# Reading a minibinder interface against a siderophore-interacting protein, mutation by mutation

Target, a siderophore-interacting protein from Microbacterium (possibly one domain of it): MGWTGYGLHWHPGDAGRFLIIADETAFPAVRGILDSLGPDARAEVILECGHPADDLISPAAPDTTRVHRVLRDAPDSTAIERAVHAWGATHGASAREDTAFYAWIAGESGMTTGIRRYLTSDLGIPKDRVSFLGYWRRGGPLVG

Starting binder, a 76-residue minibinder: SLKEVAEEFKRTGKVSDETAKKVLKAAKEKGANPEILKDDFSSDPRLLVISAAYIILRKEPGMRGEFLEAVAKALQ

Predicted complex (target, then binder):
């Protein structure tokens, strides 16, 4: 069982339908979350990688989980945001109405806040069913 | 350096707290949020270092292959 806890921002309550959105900096957390899910859970994972070999999630994904890997197409790629928007066009209305739905977003701060805004403001998913956290930010720390 | 981390992972499948601290400091210089990484991964320095190293690799990709081999072994 190794990993004993989820990040402080994983609070799914009674949820059973999950959307997990991450870049590779969050993959250790994603593996821990997926390992914690029961057999009745349904998870959809949208991953951003710079290289196919960085996909630490797909090889070990449980049967309850579908993984959609998106490769960055530029240093400042928006490919993961576009994949999430495509998901929202198909599944957004059902997710908004589903009290068992929970979304978790982690990685670069601009990506996580932008996607959180899309899910809550554009799709109308209640804020308490969407969690997000930024492990890093593209600009780096201000020095001087 | 990530070379040093990769060698430690390859040899032992583990990472010392001292190594984790150094990698986190380097990742902070590249934009990592050290408090969030520590909150999520403090129970297992391997996970903290994997996340932090990916942030570093955005700028220093030369260790990618060797690092990924070490990560795969450590996560078995």
């Amino acid at each position: 069982m190794g990993w004993t806890g989820y990040g402080l921002h994983w609070h799914p309550g009674d949820a059973g339908r999950f959307l997990i959105i991450a870049d590779e900096t969050a993959f250790p957390a994603v593996r821990g979350i997926l390992d914690s899910l029961g057999p009745d859970a349904r998870a959809e994972v949208i991953l951003e990688c710079g290289h196919p070999a960085d996909d630490l999630i797909s090889p070990a994904a449980p049967d309850t989980t579908r993984v959609h890997r998106v490769l960055r197409d530029a240093p400042d790629s928006t490919a993961i945001e576009r994949a999430v928007h495509a998901w929202g066009a198909t599944h957004g209305a059902s997710a908004r109405e589903d009290t068992a739905f929970y979304a978790w977003i982690a990685g670069e701060s601009g990506m996580t806040t932008g996607i959180r805004r899309y899910l809550t403001s554009d799709l109308g998913i209640p804020k308490d069913r969407v969690s997000f956290l930024g492990y890093w930010r593209r600009g780096g720390p201000l020095v001087g | 350096s990530l070379k040093e981390v990769a060698e430690e992972f390859k040899r032992t499948g583990k990472v010392s707290d001292e190594t984790a601290k150094k990698v986190l400091k380097a990742a902070k210089e590249k934009g990592a949020n050290p408090e969030i990484l520590k909150d999520d991964f403090s129970s297992d320095p391997r996970l903290l270092v994997i996340s932090a190293a990916y942030i570093i690799l955005r700028k220093e990709p030369g260790m990618r292959g060797e690092f990924l081999e070490a990560v795969a072994k450590a996560l078995q």

Siderophores are the small molecules microbes use to scavenge iron. The structures and the binding effects described here are all computed, not measured, so they need experiments to confirm them.

The site on the target has three kinds of surface. One is a stretch running from strand to loop, Leu133 to Arg138, with Tyr135 and Trp136 offering large aromatic faces. The second is helical: Glu24, Thr25 and Pro28 on one side, Ala53, Asp54, Leu56 and Ile57 on the other. The third is a group of loop residues near the target's start, including Trp3, Leu8 and His9.

In the modelled starting complex, the binder's loop (residues 31 to 41) lies along the strand stretch. Gly31 and Asn33 make backbone-to-backbone hydrogen bonds with target Arg137 and Tyr135. Helix 3 covers Pro28, Thr25 and Trp136, and helix 4 reaches Ala53, Asp54 and Leu56, with Arg64 forming a salt bridge to Asp54. Each step below mutates the current best design, which I'll call the reference.

## The strand-facing loop and the middle of helix 3

Step 1 is glycine 31 to lysine, in the binder's loop. Predicted outcome: loss of affinity, so the reference stays as it is. Gly31 sits against the target strand and pairs backbone to backbone with Arg137. With lysine there, the model no longer places the residue reliably. A likely reason is size: glycine has no side chain to accommodate so close to the target, and lysine has a long one.

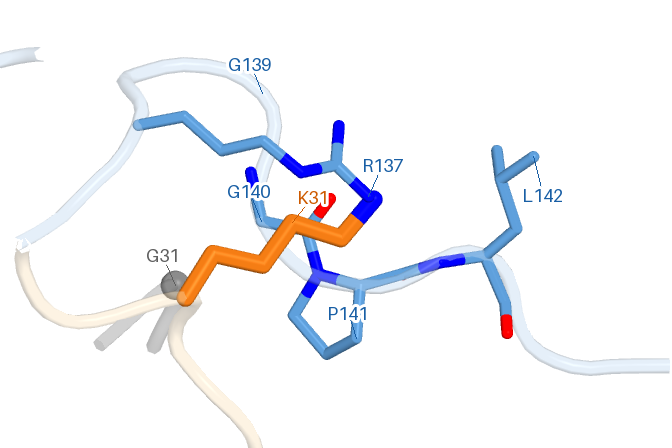
Glycine 31 to lysine in close-up, with the old side chain gray, the new one orange, and target residues Arg137, Gly139, Gly140, Pro141 and Leu142 in blue. Only one of the repeated predictions is pictured each time, with dashes for its possible hydrogen bonds; the text goes by what most predictions agree on, which may be fewer bonds.

Step 2 is tyrosine 54 to phenylalanine, in the middle of helix 3. Following this mutation, the complex with the target is predicted to be more stable, and the mutant becomes the new reference. Tyr54 packs against Glu24, Thr25 and Asp54. Phe54 keeps Glu24 and Thr25 but trades Asp54 for the greasy Leu56. The two side chains differ only by a hydroxyl, which made no hydrogen bond here, so losing it probably costs little and suits the nonpolar neighbour.

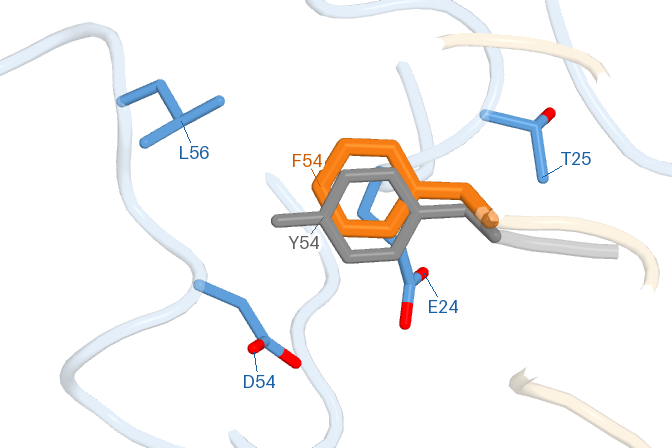
Tyrosine 54 to phenylalanine in close-up, with target residues Glu24, Thr25, Asp54 and Leu56.

Step 3 is isoleucine 36 to valine, back in the loop. With valine installed, the binder is predicted to prove an equivalent one, and the reference is unchanged. Ile36 rests on Tyr135. Val36 does too, and also touches Leu133. Both are branched, nonpolar side chains, so it is plausible that this patch accepts either.

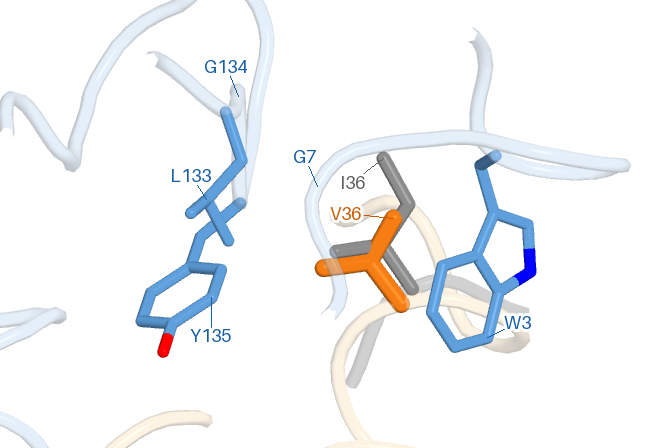
Isoleucine 36 to valine in close-up, with target residues Trp3, Gly7, Leu133, Gly134 and Tyr135.

Step 4 is isoleucine 55 to phenylalanine, on helix 3. In this binder, the mutation is predicted to reduce binding, and by a wide margin, so it is dropped. Ile55 fits against Thr25 and Trp136. The model can't settle on a position for Phe55. The added bulk of the aromatic ring is the likely problem at a spot already filled by isoleucine.

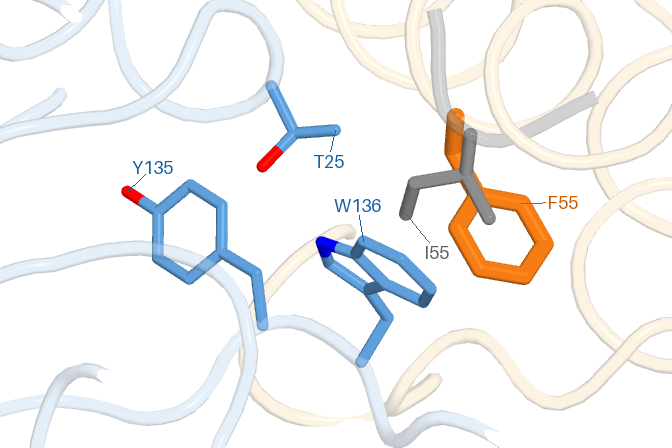
Isoleucine 55 to phenylalanine in close-up, with target residues Thr25, Tyr135 and Trp136.

## Loop residues beside Tyr135 and Trp136

Step 5 makes two mutations in the loop: glycine 31 to alanine and aspartate 39 to asparagine. Predicted outcome: a large loss of affinity, and the reference stands. The whole binder shifts on the target. Residue 31 loses its backbone pairing with Arg137, Asn33 loses its pairing with Tyr135, and Leu37 and Asp40 come away from Tyr135 and Leu8. Asp39 had only a marginal contact with Tyr6 and Gly7, and Asn39 has none that lasts. Lys59 gains contacts with Trp136 and the Arg137 backbone, but these don't appear to compensate. The two mutations came together, so neither can be blamed alone.

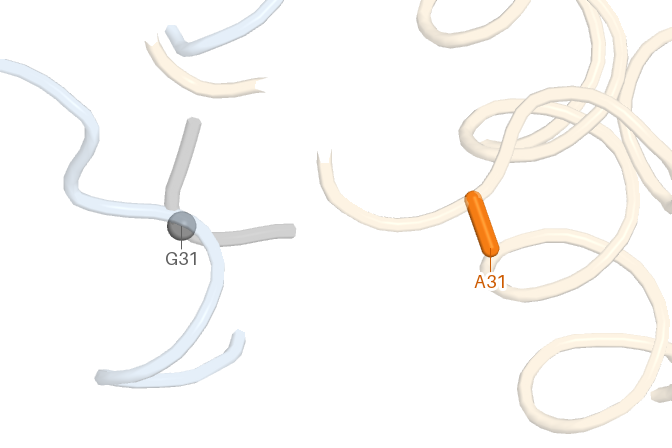
Glycine 31 to alanine in close-up, the old binder laid onto the new pose, with no target residue close enough to be drawn.

Step 6 is alanine 32 to serine, next door in the loop. Following this mutation, the complex is predicted to be less stable, and the reference is kept. Ala32 lies at the edge of Tyr135 and Trp136 with only light contact, and so does Ser32. Elsewhere, Asn33 and Lys59 even pick up contacts, with Asn33 bonding to the backbone of Gly134. The contacts therefore don't explain the drop.

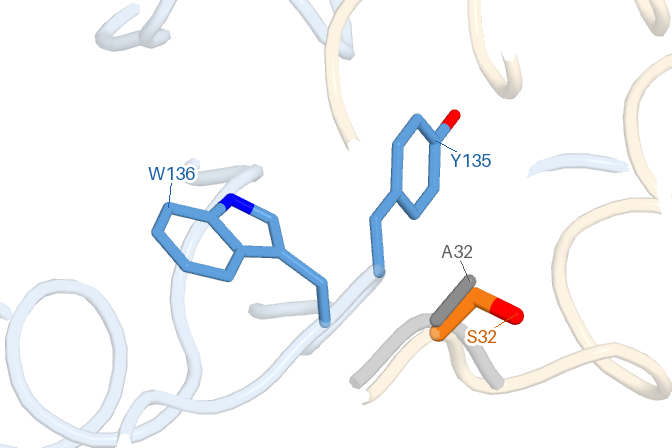
Alanine 32 to serine in close-up, with target residues Tyr135 and Trp136.

Step 7 is alanine 32 to tryptophan, at the same position. With tryptophan installed, the binder is predicted to prove far inferior, and the reference doesn't move. Alanine's light contact with Tyr135 and Trp136 gives way to a side chain with no dependable placement. Aromatic neighbours might seem to invite another aromatic, but tryptophan is probably too large for a residue lying this close to them.

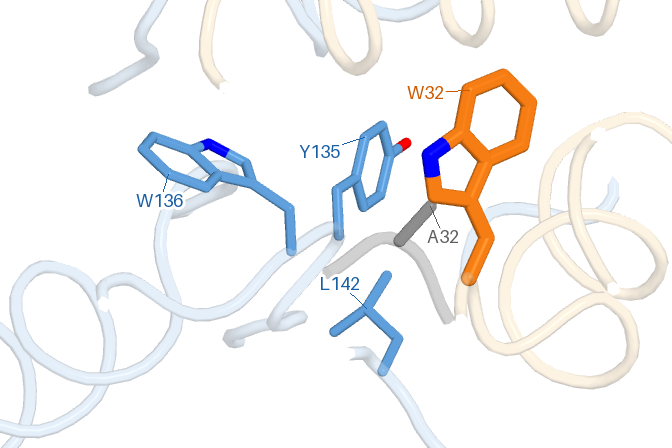
Alanine 32 to tryptophan in close-up, with target residues Tyr135, Trp136 and Leu142.

## Around Pro28 and the start of helix 3

Step 8 is isoleucine 50 to valine, on helix 3. In this binder, the mutation is predicted to leave binding essentially unaltered, and the reference is retained. Both side chains rest on Pro28. They are similar in shape and equally nonpolar, which probably explains why the swap goes unnoticed.

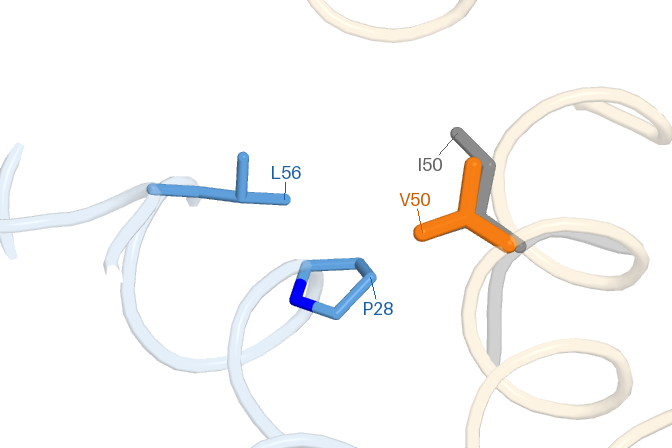
Isoleucine 50 to valine in close-up, with target residues Pro28 and Leu56.

Step 9 pairs valine 5 to alanine, on helix 1, with phenylalanine 41 to tyrosine, in the loop before helix 3. Predicted outcome: gain of affinity, and the double mutant becomes the reference. Residue 5 has no steady contact with the target before or after. Phe41 packs against Trp3, Pro28, Ala29 and Tyr135, whereas Tyr41 sits on Leu8 instead. Arg64 also loses its packing on Asp54. On paper that is fewer contacts, so they don't account for the gain, and nothing separates the two contributions.

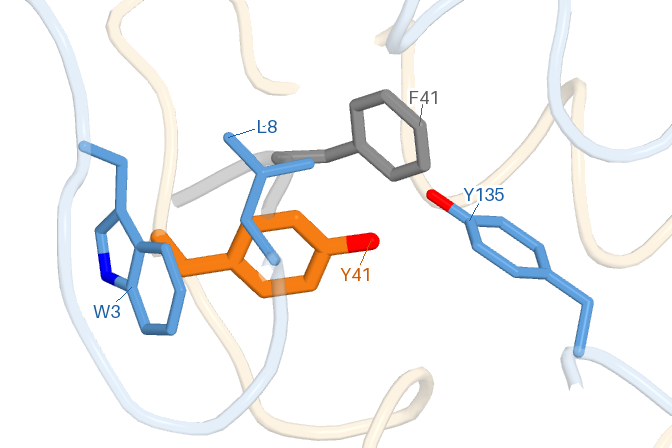
Phenylalanine 41 to tyrosine in close-up, the old binder laid onto the new pose, with target residues Trp3, Leu8 and Tyr135.

Step 10 is lysine 59 to methionine, near the end of helix 3. Following this mutation, the complex is predicted to be much less stable, and the reference holds. Lys59 does two jobs: it packs along Trp136 and Arg138, and its side chain hydrogen-bonds to the backbone of Arg137. Met59 has no settled position. Methionine is also long and flexible, but it lacks lysine's charged amine, so the lost hydrogen bond is the likeliest cause.

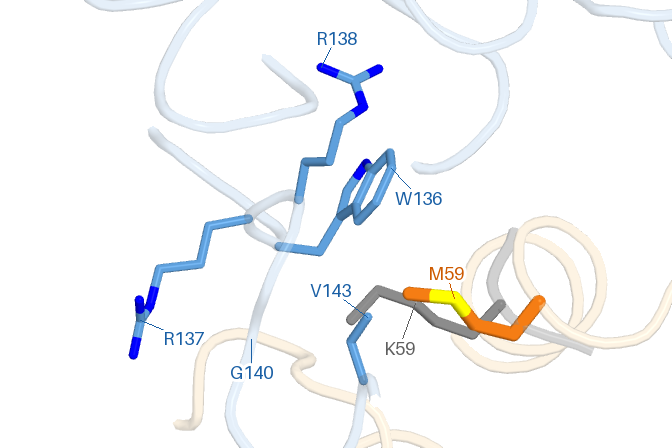
Lysine 59 to methionine in close-up, with target residues Trp136, Arg137, Arg138, Gly140 and Val143.

Step 11 makes two mutations on helix 3: leucine 47 to isoleucine and isoleucine 55 to valine. With both installed, the binder is predicted to prove inferior, and the reference is not replaced. Ile47 keeps Leu47's contact with Pro28 and adds Trp3. Val55 keeps Thr25 and Trp136 but lets go of Tyr135. The smaller valine perhaps reaches less far, though the pair can't be untangled from this step alone.

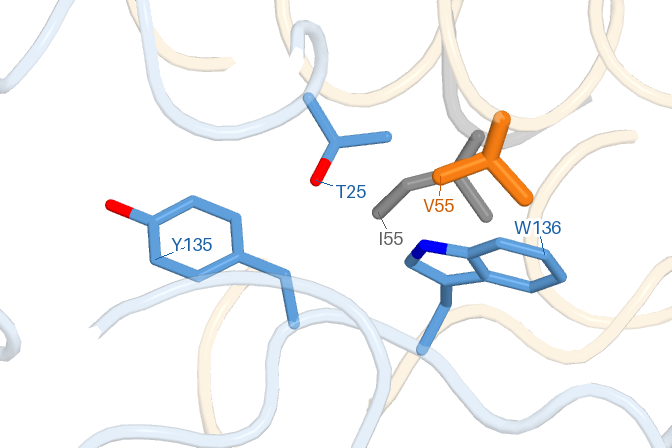
Isoleucine 55 to valine in close-up, with target residues Thr25, Tyr135 and Trp136.

## Helix 2 and the contacts of residues 47 and 54

Step 12 combines glutamate 29 to isoleucine, on helix 2, with phenylalanine 54 to histidine, on helix 3. In this binder, the pair is predicted to reduce binding sharply, so the reference remains. Glu29 only grazes Pro141 and Val143, while Ile29 packs on Leu142. Phe54 sits on Glu24, Thr25 and Ile57; His54 swaps Ile57 for Asp54. Arg64 gains a hydrogen bond to His51, and Leu68 loses Ala53. Trading a nonpolar ring for a polar one beside Ile57 may hurt, but the helix 2 mutation could share the blame.

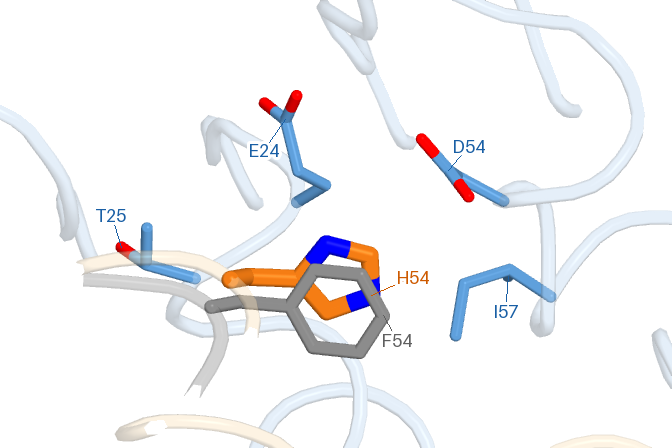
Phenylalanine 54 to histidine in close-up, with target residues Glu24, Thr25, Asp54 and Ile57.

Step 13 joins glutamate 35 to aspartate, in the loop, with leucine 47 to valine, on helix 3. Predicted outcome: loss of affinity, with no change to the reference. Glu35 sits lightly against His9 and Leu133, and the shorter Asp35 has no steady contact. Val47 keeps Pro28 and adds Trp3. The shorter acid's lost reach is one possible reason, but the two effects are not separated.

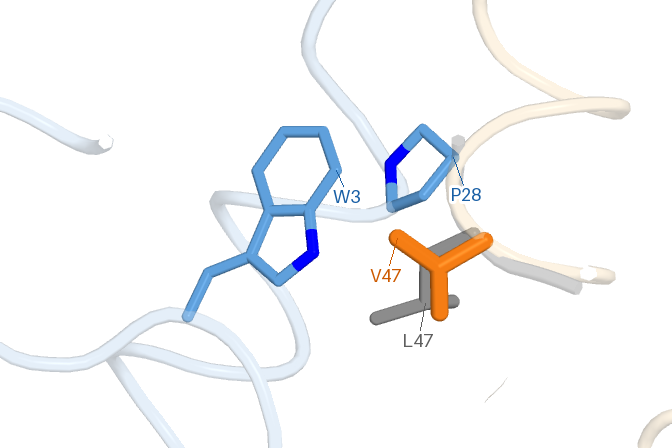
Leucine 47 to valine in close-up, with target residues Trp3 and Pro28.

Step 14 is leucine 47 to alanine, alone. Following this mutation, the complex is predicted to be more stable, and the mutant becomes the reference. Leu47 packs on Pro28; Ala47 touches Trp3 instead. Other residues gain: Ile36 reaches Leu8, while Val71 and Leu75 on helix 4 both reach Ile57. A plausible reading is that the smaller side chain lets the rest of the binder settle closer.

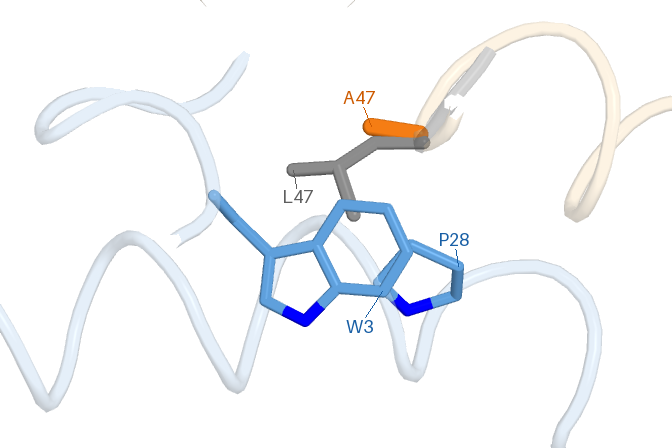
Leucine 47 to alanine in close-up, with target residues Trp3 and Pro28.

## Helix 4, the loop and helix 2

Step 15 is alanine 72 to lysine, on helix 4. With lysine installed, the binder is predicted to prove inferior, and the reference is kept. Ala72 packs on Leu56. Lys72 does too, and its side chain adds a hydrogen bond to the backbone of Ala53. Meanwhile Ile36 loses Leu8, Phe54 exchanges Ile57 for Asp54, and Lys59 loses its bond to the Arg137 backbone. The local gain probably doesn't cover those losses.

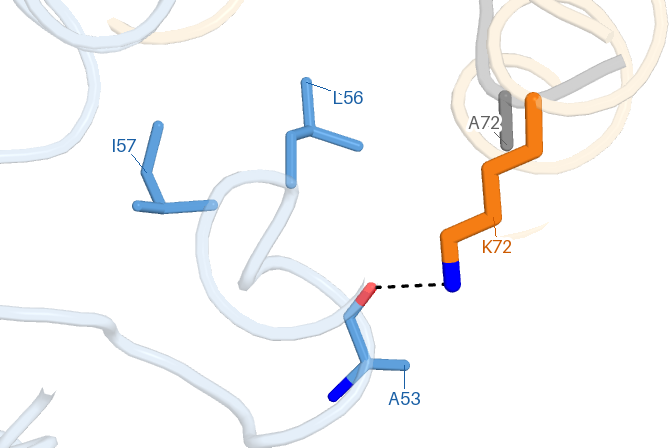
Alanine 72 to lysine in close-up, with target residues Ala53, Leu56 and Ile57.

Step 16 is aspartate 40 to glutamine, in the loop. In this binder, the mutation is predicted to reduce binding severely, so it goes no further. Asp40 has no steady contact in the reference. Gln40 packs on Gly7, Leu8 and Ala29 and bonds to the backbone of Leu8. Leu37 and Tyr41 gain contacts as well. However, Asn33 loses both its bond to the Gly134 backbone and its packing on Tyr135, and Glu35 loses its hydrogen bond to His9. The new contacts seem to come at the expense of better ones.

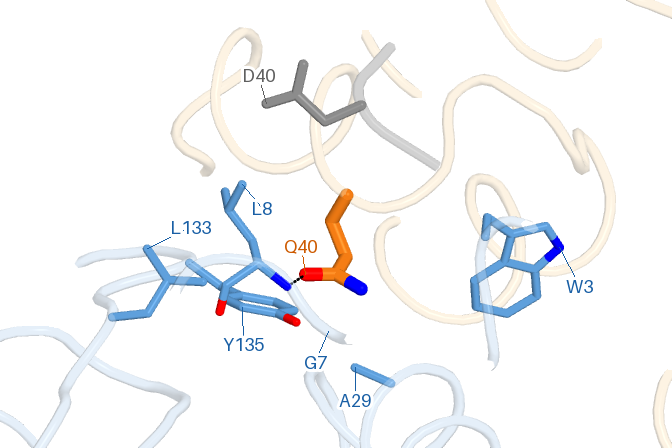
Aspartate 40 to glutamine in close-up, the old binder laid onto the new pose, with target residues Trp3, Gly7, Leu8, Ala29, Leu133 and Tyr135.

Step 17 is glutamate 29 to lysine, on helix 2. Predicted outcome: loss of affinity, and the reference stays put. Glu29 skims Pro141, and Lys29 skims Pro141 and Leu142. So little changes that the contacts offer no explanation.

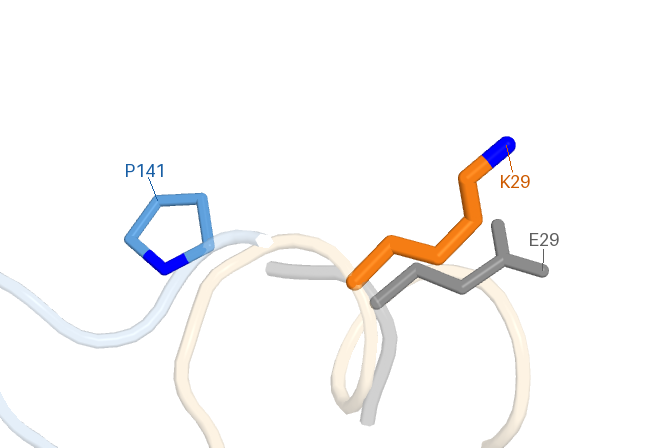
Glutamate 29 to lysine in close-up, with target residue Pro141.

## The assembled interface

The overall best is the design from step 14. It carries valine 5 to alanine, phenylalanine 41 to tyrosine, leucine 47 to alanine and tyrosine 54 to phenylalanine, and is predicted to bind far better than the starting binder.

Final binder: SLKEAAEEFKRTGKVSDETAKKVLKAAKEKGANPEILKDDYSSDPRALVISAAFIILRKEPGMRGEFLEAVAKALQ

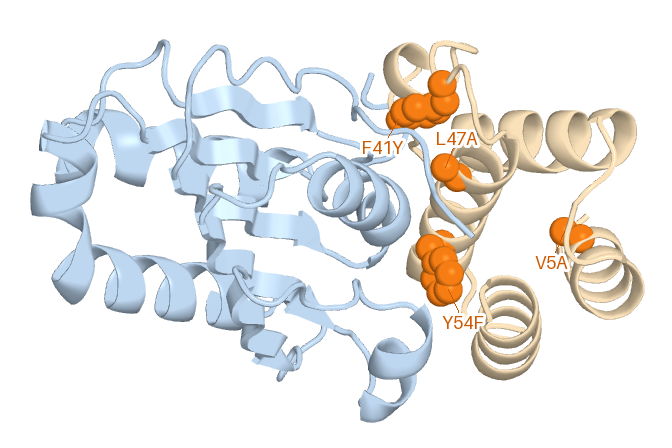
The whole final complex, with the target pale blue, the binder pale orange, and the side chains that differ from the start shown as orange spheres.

## What this target wants from a binder

The predictions favor a loop that lies close along the target's Leu133 to Arg138 stretch. Gly31 and Asn33 supply the backbone pairing, and Asn33 also bonds through its side chain to the Gly134 backbone. Position 31 wants no side chain: lysine loses on its own, and alanine loses alongside a second mutation. Position 32 wants alanine, since both serine and tryptophan do worse. Position 36 takes a branched nonpolar residue, isoleucine or valine. Asp40 is best left alone, even though it touches little. Tyrosine at 41 arrived with the helix 1 change, so its own value is unproven.

On helix 3, position 47 favors small alanine; isoleucine and valine lose there, though only in pairs. Position 50 needs a nonpolar side chain for Pro28, and isoleucine and valine serve equally. Position 54 favors phenylalanine over tyrosine, and histidine looks poor, with the doubt that it was tested in a pair. Position 55 favors isoleucine: phenylalanine is clearly too much, and valine is doubtful. Lys59 appears to need both its length and its charge, to cover Trp136 and reach the Arg137 backbone. Ser51 was never varied, but it bonds to the Thr25 backbone and looks worth keeping.

Arginines suit the acidic patch: Arg58 pairs with Asp23 and Glu24, and Arg64 with Glu24 and Asp54. Helix 4 wants nonpolar residues at 68, 71 and 75 facing Ala53 and Ile57, and alanine rather than lysine at 72 against Leu56. Glu29, at the rim, is better kept than reversed in charge.

What to avoid is bulk where the binder already sits close, and any new contact that pulls the loop off Tyr135. Several losing mutations add contacts, so a longer contact list is not by itself a sign of a better design.